# Editing a nanobody against a DinB-like domain-containing protein from Meiothermus

Target sequence: MEYPEQEKFVHAGLTKALLSGLEMAFEGDETNQSYGWYNGLLFSLEPLSAAQAGQSITEGGSTIAAHADHALLTLRVVLAMLNNQRIEADWQSSWKLRQLSEAEWNQLKSELRQQYQATRALIQEKPFWRETELTQMIHHIAHTAYHASAIRQILRSAP

Starting nanobody, numbered sequentially like the target: QVQLVETGGGLVQPGGSLKLSCAASGSIFSMFSMGWYRQAPGKQRELVATMFGSGSIISEDSVKGRFTISRDNAKNTVYLQMNSLKPEDTAVYYCNAIVVGPNVEAYWGQGTQVTVSS

Here is the predicted structure of the unmutated complex.
């Protein structure tokens, strides 16, 4: 038996947990204070120039910029889902970025931050979670962490 | 914390040469890249040349053939040999390093002025 107040409490708890997971994947702990984690996707990219983002582990492999662009596309899909909308995604093109100008790179980073903040805002105001939405959010958090980890491996493999 | 110290700037006539040096010190985990950026008055900071841990180099087209980046890994020091200097090379030159530990961090030196004028 579910009561309206208990249900609101459970869903507020789900929102809090999802925001925490999203923060871990996108931000991590920039100062090593909040979650005791490494930098997430956003803060791993923030210090990089376009030249640095054009690096990959092997010739022909996915670059840092390609991982970032793919993560951005994924975030756009999730944001559309949270707005009860659908978008067409060109998953293949999101892997093909090799070299960007500084302006293009800064725009990609800016879009990623903006889409992330928009997603956070929608999650924060969401009063109720359907099971399919929860599943999609958990998959998104895991997928974002995958890209953050791949980026950090590229950064560490160049020594 | 990492500190970057640039040396070697100054005033030089067109066609002259300068060698910049940037030494890194402090808590160094993994150095992804070290390199040089410059900023002329009223302009945005731009890449000059950067070297990655692998030894790979990326340089801006306007300095290719004139500027050479090199490093001494034992000293965590990167050098920029600047030849055939032009007035448009006048700028503050900043050393940059990307260091990868628990966090991904960019460090910048205070900059060294290079002035090319007759």
């Amino acid at each position: 038996m579910e009561y309206p107040e208990q249900e609101k409490f459970v869903h507020a708890g789900l929102t809090k947990a999802l925001l925490s997971g999203l923060e871990m994947a996108f931000e991590g702990d920039e100062t090593n204070q909040s979650y005791g984690w490494y930098n997430g996707l956003l803060f791993s990219l923030e210090p990089l120039s376009a030249a640095q983002a054009g690096q990959s582990i092997t010739e022909g492999g996915s670059t840092i910029a390609a991982h970032a662009d793919h993560a951005l596309l994924t975030l756009r899909v999730v944001l559309a889902m949270l707005n009860n909308q659908r978008i067409e995604a060109d998953w293949q093109s999101s892997w093909k970025l090799r070299q960007l100008s500084e302006a293009e790179w800064n725009q990609l980073k800016s879009e990623l931050r903006q889409q992330y903040q928009a997603t956070r805002a929608l999650i924060q105001e969401k009063p109720f979670w359907r099971e399919t939405e929860l599943t999609q959010m958990i998959h998104h958090i895991a997928h974002t962490a995958y890209h953050a980890s791949a980026i950090r491996q590229i950064l560490r493999s160049a020594p | 914390q990492v500190q970057l110290v640039e040396t070697g700037g100054g005033l030089v006539q067109p066609g002259g040469s300068l060698k910049l040096s940037c030494a890194a010190s402090g808590s160094i985990f993994s150095m992804f890249s070290m390199g040089w950026y410059r900023q002329a008055p009223g302009k945005q900071r731009e890449l000059v040349a950067t070297m990655f841990g692998s030894g790979s180099i990326i340089s801006e087209d306007s300095v290719k053939g004139r500027f050479t980046i090199s490093r001494d890994n034992a000293k965590n020091t990167v050098y920029l040999q600047m030849n055939s200097l032009k007035p448009e090379d006048t700028a503050v030159y900043y050393c940059n390093a990307i260091v990868v530990g628990p966090n991904v961090e960019a460090y910048w030196g205070q900059g060294t002025q290079v002035t090319v004028s007759s």

All structures here are models, and their binding outcomes are computed rather than measured.

## S to L at position 33, A to S at position 106

Are these edits likely to reinforce the interaction with the target?

No, they likely undermine it badly. In the starting nanobody, S33 in CDR1 hydrogen-bonds to target Q52, while A106 in CDR3 grazes target P47. The mutant cannot be placed reliably on the target. Leucine has no hydroxyl to offer Q52, which may matter, but the edits are not tested separately. The starting sequence remains the working design.

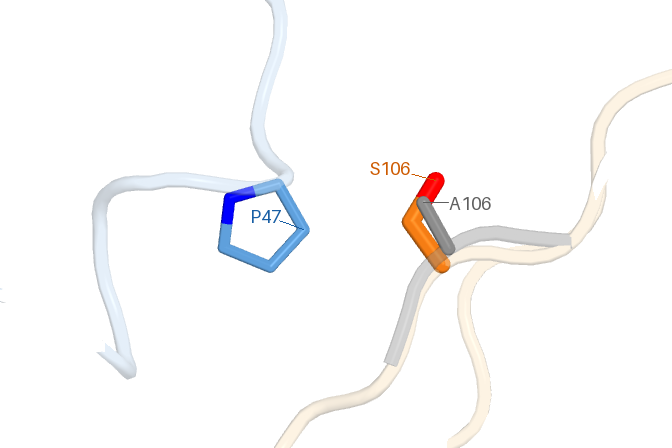
A to S at position 106 near target P47, overlaid on the earlier pose, with the old side chain gray, the new one orange and target residues blue. Dashes in these pictures mark polar contacts in a single prediction; the description keeps to bonds found in a majority of the models.

## F to W at position 52, V to I at position 100, N to G at position 103

In predicted binding, is this mutant an improvement or a regression?

A large regression. Binder F52 in CDR2 rests against target Q52 and Q55. In CDR3, V100 lies against target L155 and R156, and N103 hydrogen-bonds to target N39. Two edits add bulk and the third removes a polar side chain. Any could explain why no dependable pose emerges, and none is kept.

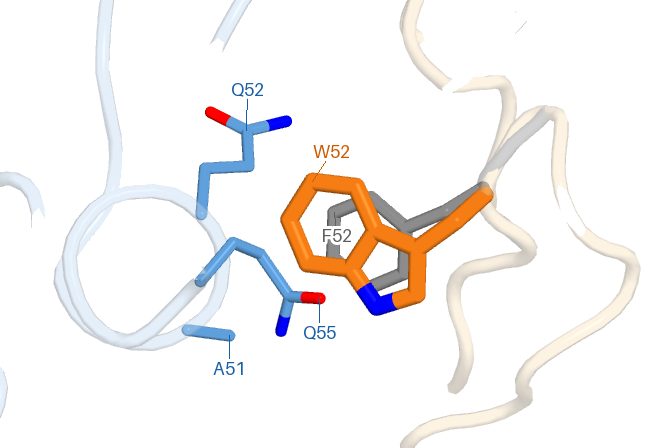
F to W at position 52, overlaid on the earlier pose beside target A51, Q52 and Q55.

## G to S at position 53, V to L at position 100

Does this pair compromise predicted binding relative to the working design?

Yes, severely. Binder G53 in CDR2 makes a backbone hydrogen bond with the backbone of target A158. Serine could restrict that loop, while leucine could fit against target L155 and R156 less well than the shorter valine. The mutant's placement is too uncertain to tell, and both edits are dropped.

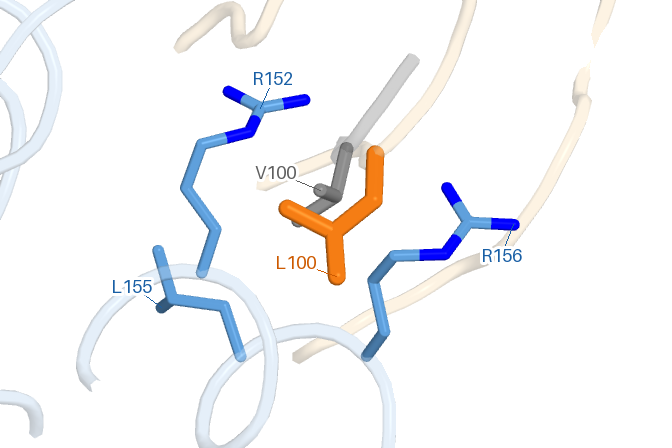
V to L at position 100, overlaid on the earlier pose beside target R152, L155 and R156.

## F to D at position 52, V to L at position 104

What is the predicted binding verdict on these edits?

Unfavorable: much weaker binding, with no trustworthy pose. Aspartate puts a small charged group where the binder's ring covers target Q52 and Q55. V104 in CDR3 nestles among target S44, P47 and L155 while its backbone bonds to target N39, so a longer side chain might disturb both kinds of contact. The working design is unchanged.

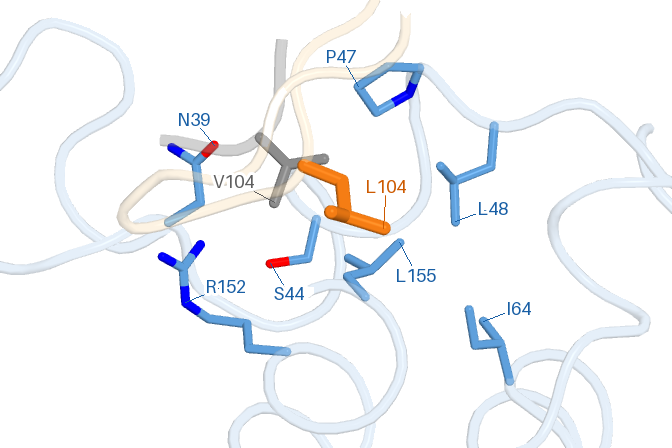
V to L at position 104, overlaid on the earlier pose with nearby target residues including N39, S44, P47 and L155.

## S to M at position 30, F to Y at position 52, I to Y at position 58

Is this combination likely to strengthen the interaction?

No, it likely weakens it greatly. Binder S30 in CDR1 only brushes target R156, F52 covers target Q52 and Q55, and I58 in CDR2 leans on target A51. All three side chains grow, so crowding is plausible, but the model finds no clear arrangement to confirm it. The edits are set aside.

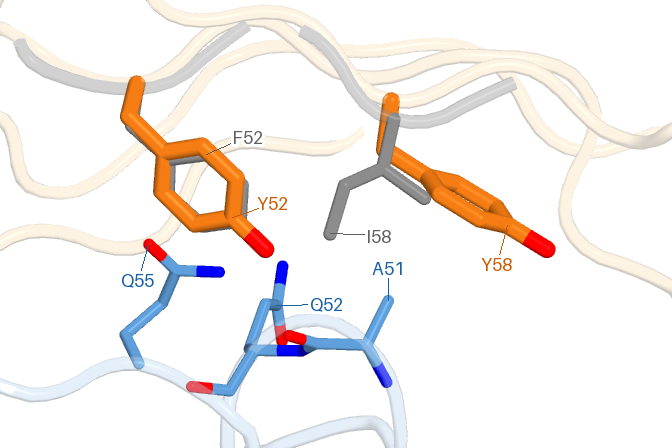
F to Y at position 52 and I to Y at position 58, overlaid on the earlier pose beside target A51, Q52 and Q55.

## S to Y at position 30

Does tyrosine here improve on the working design in predicted binding, or fall behind?

It falls far behind. The binder's serine has only a glancing contact with target R156, yet replacing it leaves the complex without a reliable pose. The contacts do not explain so large a loss, and serine stays for now.

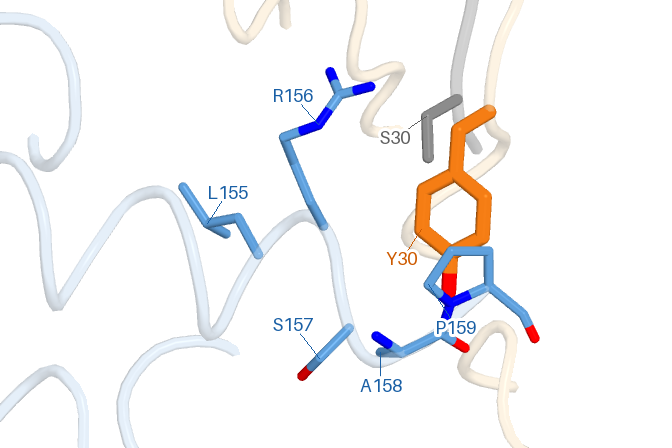
S to Y at position 30, overlaid on the earlier pose beside target L155 through P159.

## F to S at position 29, S to Y at position 30, S to T at position 54

Do these edits compromise predicted binding?

No, they improve it. Where serine skimmed target R156, binder Y30 now lies against target R156 and A158 and hydrogen-bonds to the backbone of target S157. A ring tipped with a hydroxyl can supply both surface contact and a polar bond.

Position 29 in CDR1 has no lasting target contact before or after, and position 54 in CDR2 merely shifts its light touch from target A158 and P159 to S157. Since tyrosine alone fares poorly, it seems to need one or both companions, perhaps through a change in loop shape. This mutant becomes the working design.

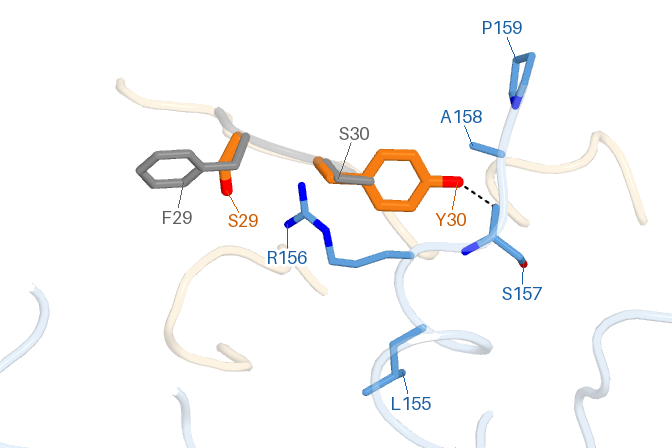
S to Y at position 30 and F to S at position 29, with target L155 through P159.

## F to Y at position 32, V to P at position 100, E to M at position 105

How does the binding prediction come out for this mutant?

Unfavorable: far weaker. Binder F32 in CDR1 sits against target Q52, Q55 and L155. V100 contacts target L155 and R156 and now also bonds to R156 through its backbone, while E105 in CDR3 scarcely reaches target P47. An added hydroxyl may not fit at position 32, and proline constrains the backbone and removes its NH. With no credible pose, the cause stays open and the edits are discarded.

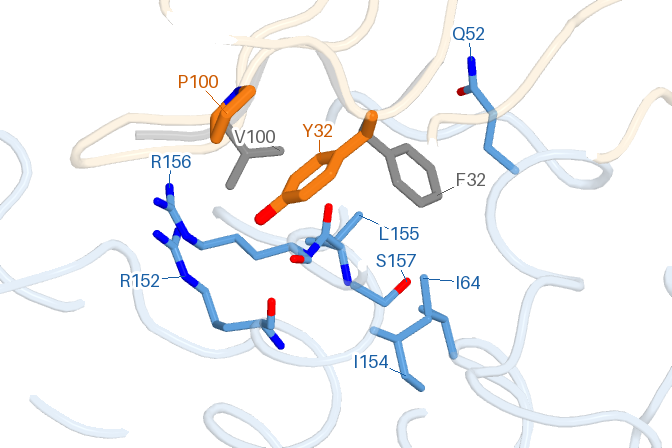
F to Y at position 32 and V to P at position 100, overlaid on the earlier pose with target residues including Q52, L155 and R156.

## F to M at position 32

Is methionine here likely to reinforce the interaction?

No, it likely undermines it sharply. This edit alone exchanges the binder's ring against target Q52, Q55 and L155 for a flexible chain, and the pose becomes uncertain. Methionine is also hydrophobic, which suggests that phenylalanine's flat, rigid shape matters. The working design keeps F32.

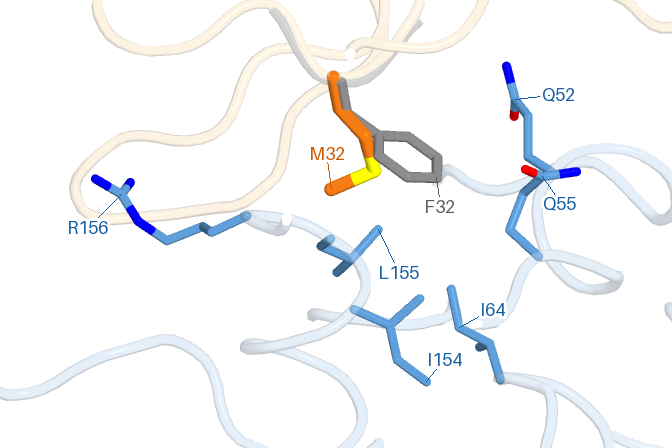
F to M at position 32, overlaid on the earlier pose with target residues including Q52, Q55 and L155.

## F to N at position 32, F to Y at position 52, N to V at position 96

Are these edits a predicted improvement or a regression?

A steep regression, with no convincing placement on the target. All three binder positions contact target Q52: the two rings rest on it, and N96 in CDR3 hydrogen-bonds to it. The mutant removes one ring, makes the other more polar and gives up the bonding amide. Their separate effects are unknown, and none carries forward.

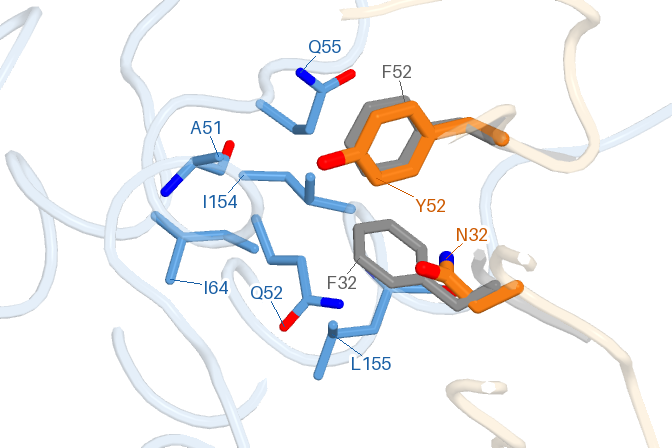
F to Y at position 52 and F to N at position 32, overlaid on the earlier pose with target residues including Q52, Q55 and L155.

## N to Y at position 96, G to I at position 101, P to W at position 102

Does this set of CDR3 edits compromise predicted binding?

Yes, heavily. Binder N96 bonds to target Q52, and the backbones of G101 and P102 bond to target R152. P102 also touches target Y38 and pairs with the backbone of target N39. Glycine and proline often shape turns, so bulky replacements may distort the loop behind these bonds. The mutant has no dependable pose and is dropped.

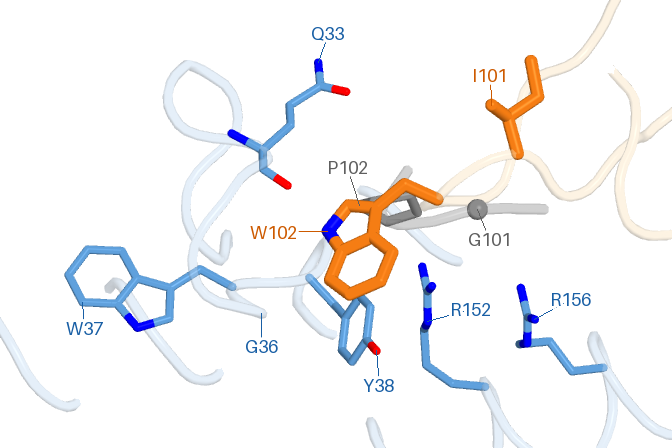
P to W at position 102 and G to I at position 101, overlaid on the earlier pose with target residues including W37, Y38 and R152.

## G to S at position 53, N to R at position 103

What is the computed verdict on this pair?

Favorable: stronger predicted binding. Binder G53 has no steady target contact in the working design, whereas S53 hydrogen-bonds to the backbone of target S157. Binder R103 gives up asparagine's hydrogen bonds to target Q33 and N39 but still rests on N39, and its long, positive side chain forms a salt bridge with target E30.

Elsewhere, binder Y30 gains a bond to the backbone of target R156 and leaves target A158, which binder T54 now contacts. Binder P102 loses touch with target Y38. Neither edit can take sole credit, and both enter the working design. Serine's success here casts suspicion on its earlier partner, L100, though the background also differs.

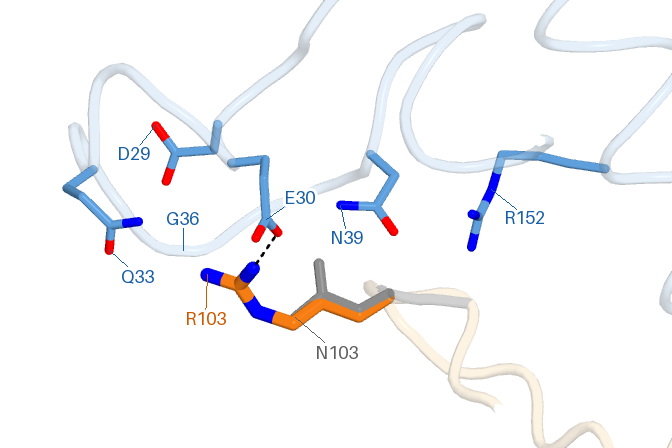
N to R at position 103, with target residues including E30, Q33 and N39.

## S to R at position 56

Is arginine at this CDR2 position likely to reinforce the interaction?

Yes, it likely does. The binder's serine just reaches target Q55. Arginine hydrogen-bonds to that residue and to the backbone of target S56 and I57. As the only edit, it accounts for the gain, probably because its length and hydrogen-bond donors suit this exposed target loop. It joins the working design.

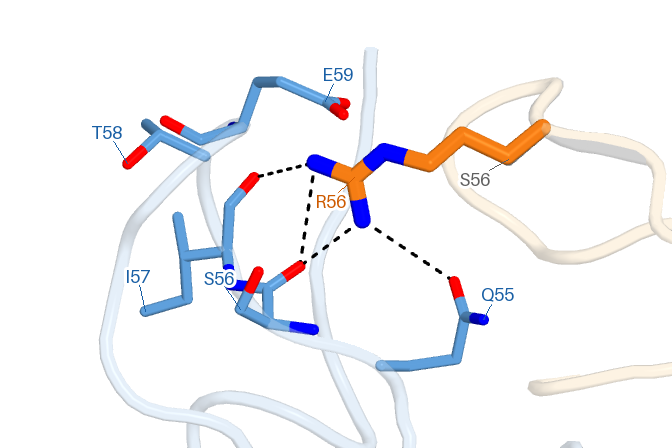
S to R at binder position 56, with target Q55 through E59.

## F to E at position 32, S to Y at position 53

In predicted binding, do these edits move the design forward or back?

Far back. Glutamate replaces the binder's ring with a charge beside target Q52, Q55 and the hydrophobic L155. Tyrosine is much larger than the serine that bonds to the backbone of target S157. Either could explain the lack of a reliable pose, and neither is kept.

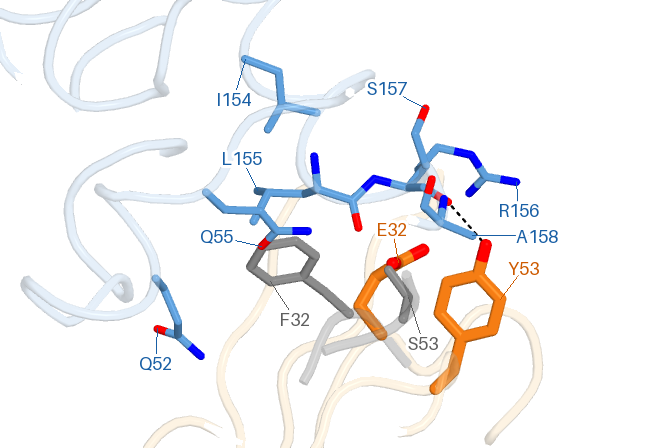
F to E at position 32 and S to Y at position 53, with target residues including Q52, Q55, L155 and S157.

## T to Y at position 54, I to Y at position 98

Do these tyrosines compromise predicted binding?

Yes, greatly. Binder T54 now rests against target S157, and I98 in CDR3 fits against target P47, L48 and Q52. Rings may be too large where these compact, branched side chains sit, although the mutant's uncertain placement cannot show which is responsible. The working design stands.

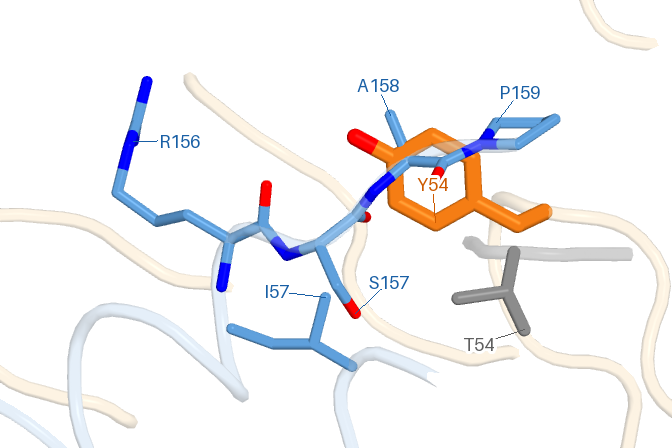
T to Y at position 54, overlaid on the earlier pose with target residues including R156, S157 and A158.

## Which design comes out best?

It is the working design that carries S29, Y30, S53, T54, R56 and R103. Its modelled interface is confident, and its predicted binding is far better than that of the starting nanobody.

Final sequence: QVQLVETGGGLVQPGGSLKLSCAASGSISYMFSMGWYRQAPGKQRELVATMFSTGRIISEDSVKGRFTISRDNAKNTVYLQMNSLKPEDTAVYYCNAIVVGPRVEAYWGQGTQVTVSS

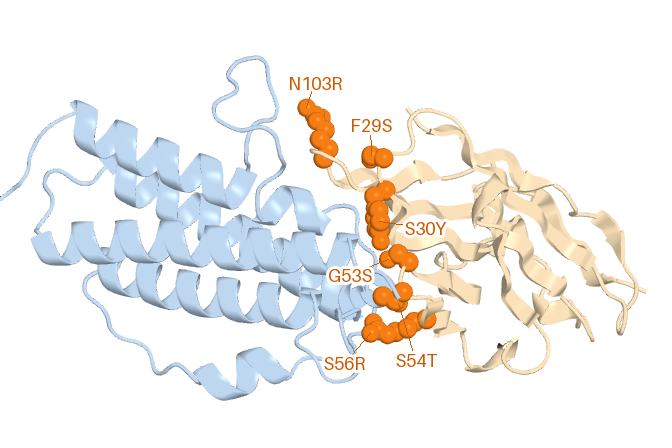
The whole final complex, with the target pale blue, the binder pale orange and side chains that differ from the start as orange spheres.

## What does this target want from a binder?

The predictions favor preserving the contacts around target Q52: phenylalanines at binder positions 32 and 52, with small polar S33 and N96 supplying hydrogen bonds. Binder Y37, a framework residue that is never edited, bonds to target S49. In CDR3, the models favor branched hydrophobic I98, V100 and V104 along target P47, L48 and L155, with G101 and P102 presenting their backbones to target R152 and N39.

The predicted gains come around this core, where side chains can reach polar partners. Binder Y30 and S53 bond to the target backbone at R156 and S157, R56 bonds to the target loop from Q55 to I57, and R103 pairs with target E30. Among these gains, only R56 is isolated, and Y30 succeeds only in the company of S29 and T54.

The predictions argue against replacing binder F32, even with another hydrophobic residue. They also discourage changing F52, removing the hydrogen bonds to target Q52, or enlarging the compact CDR3 residues that lie against the target, though those warnings rest on mutants with several edits at once.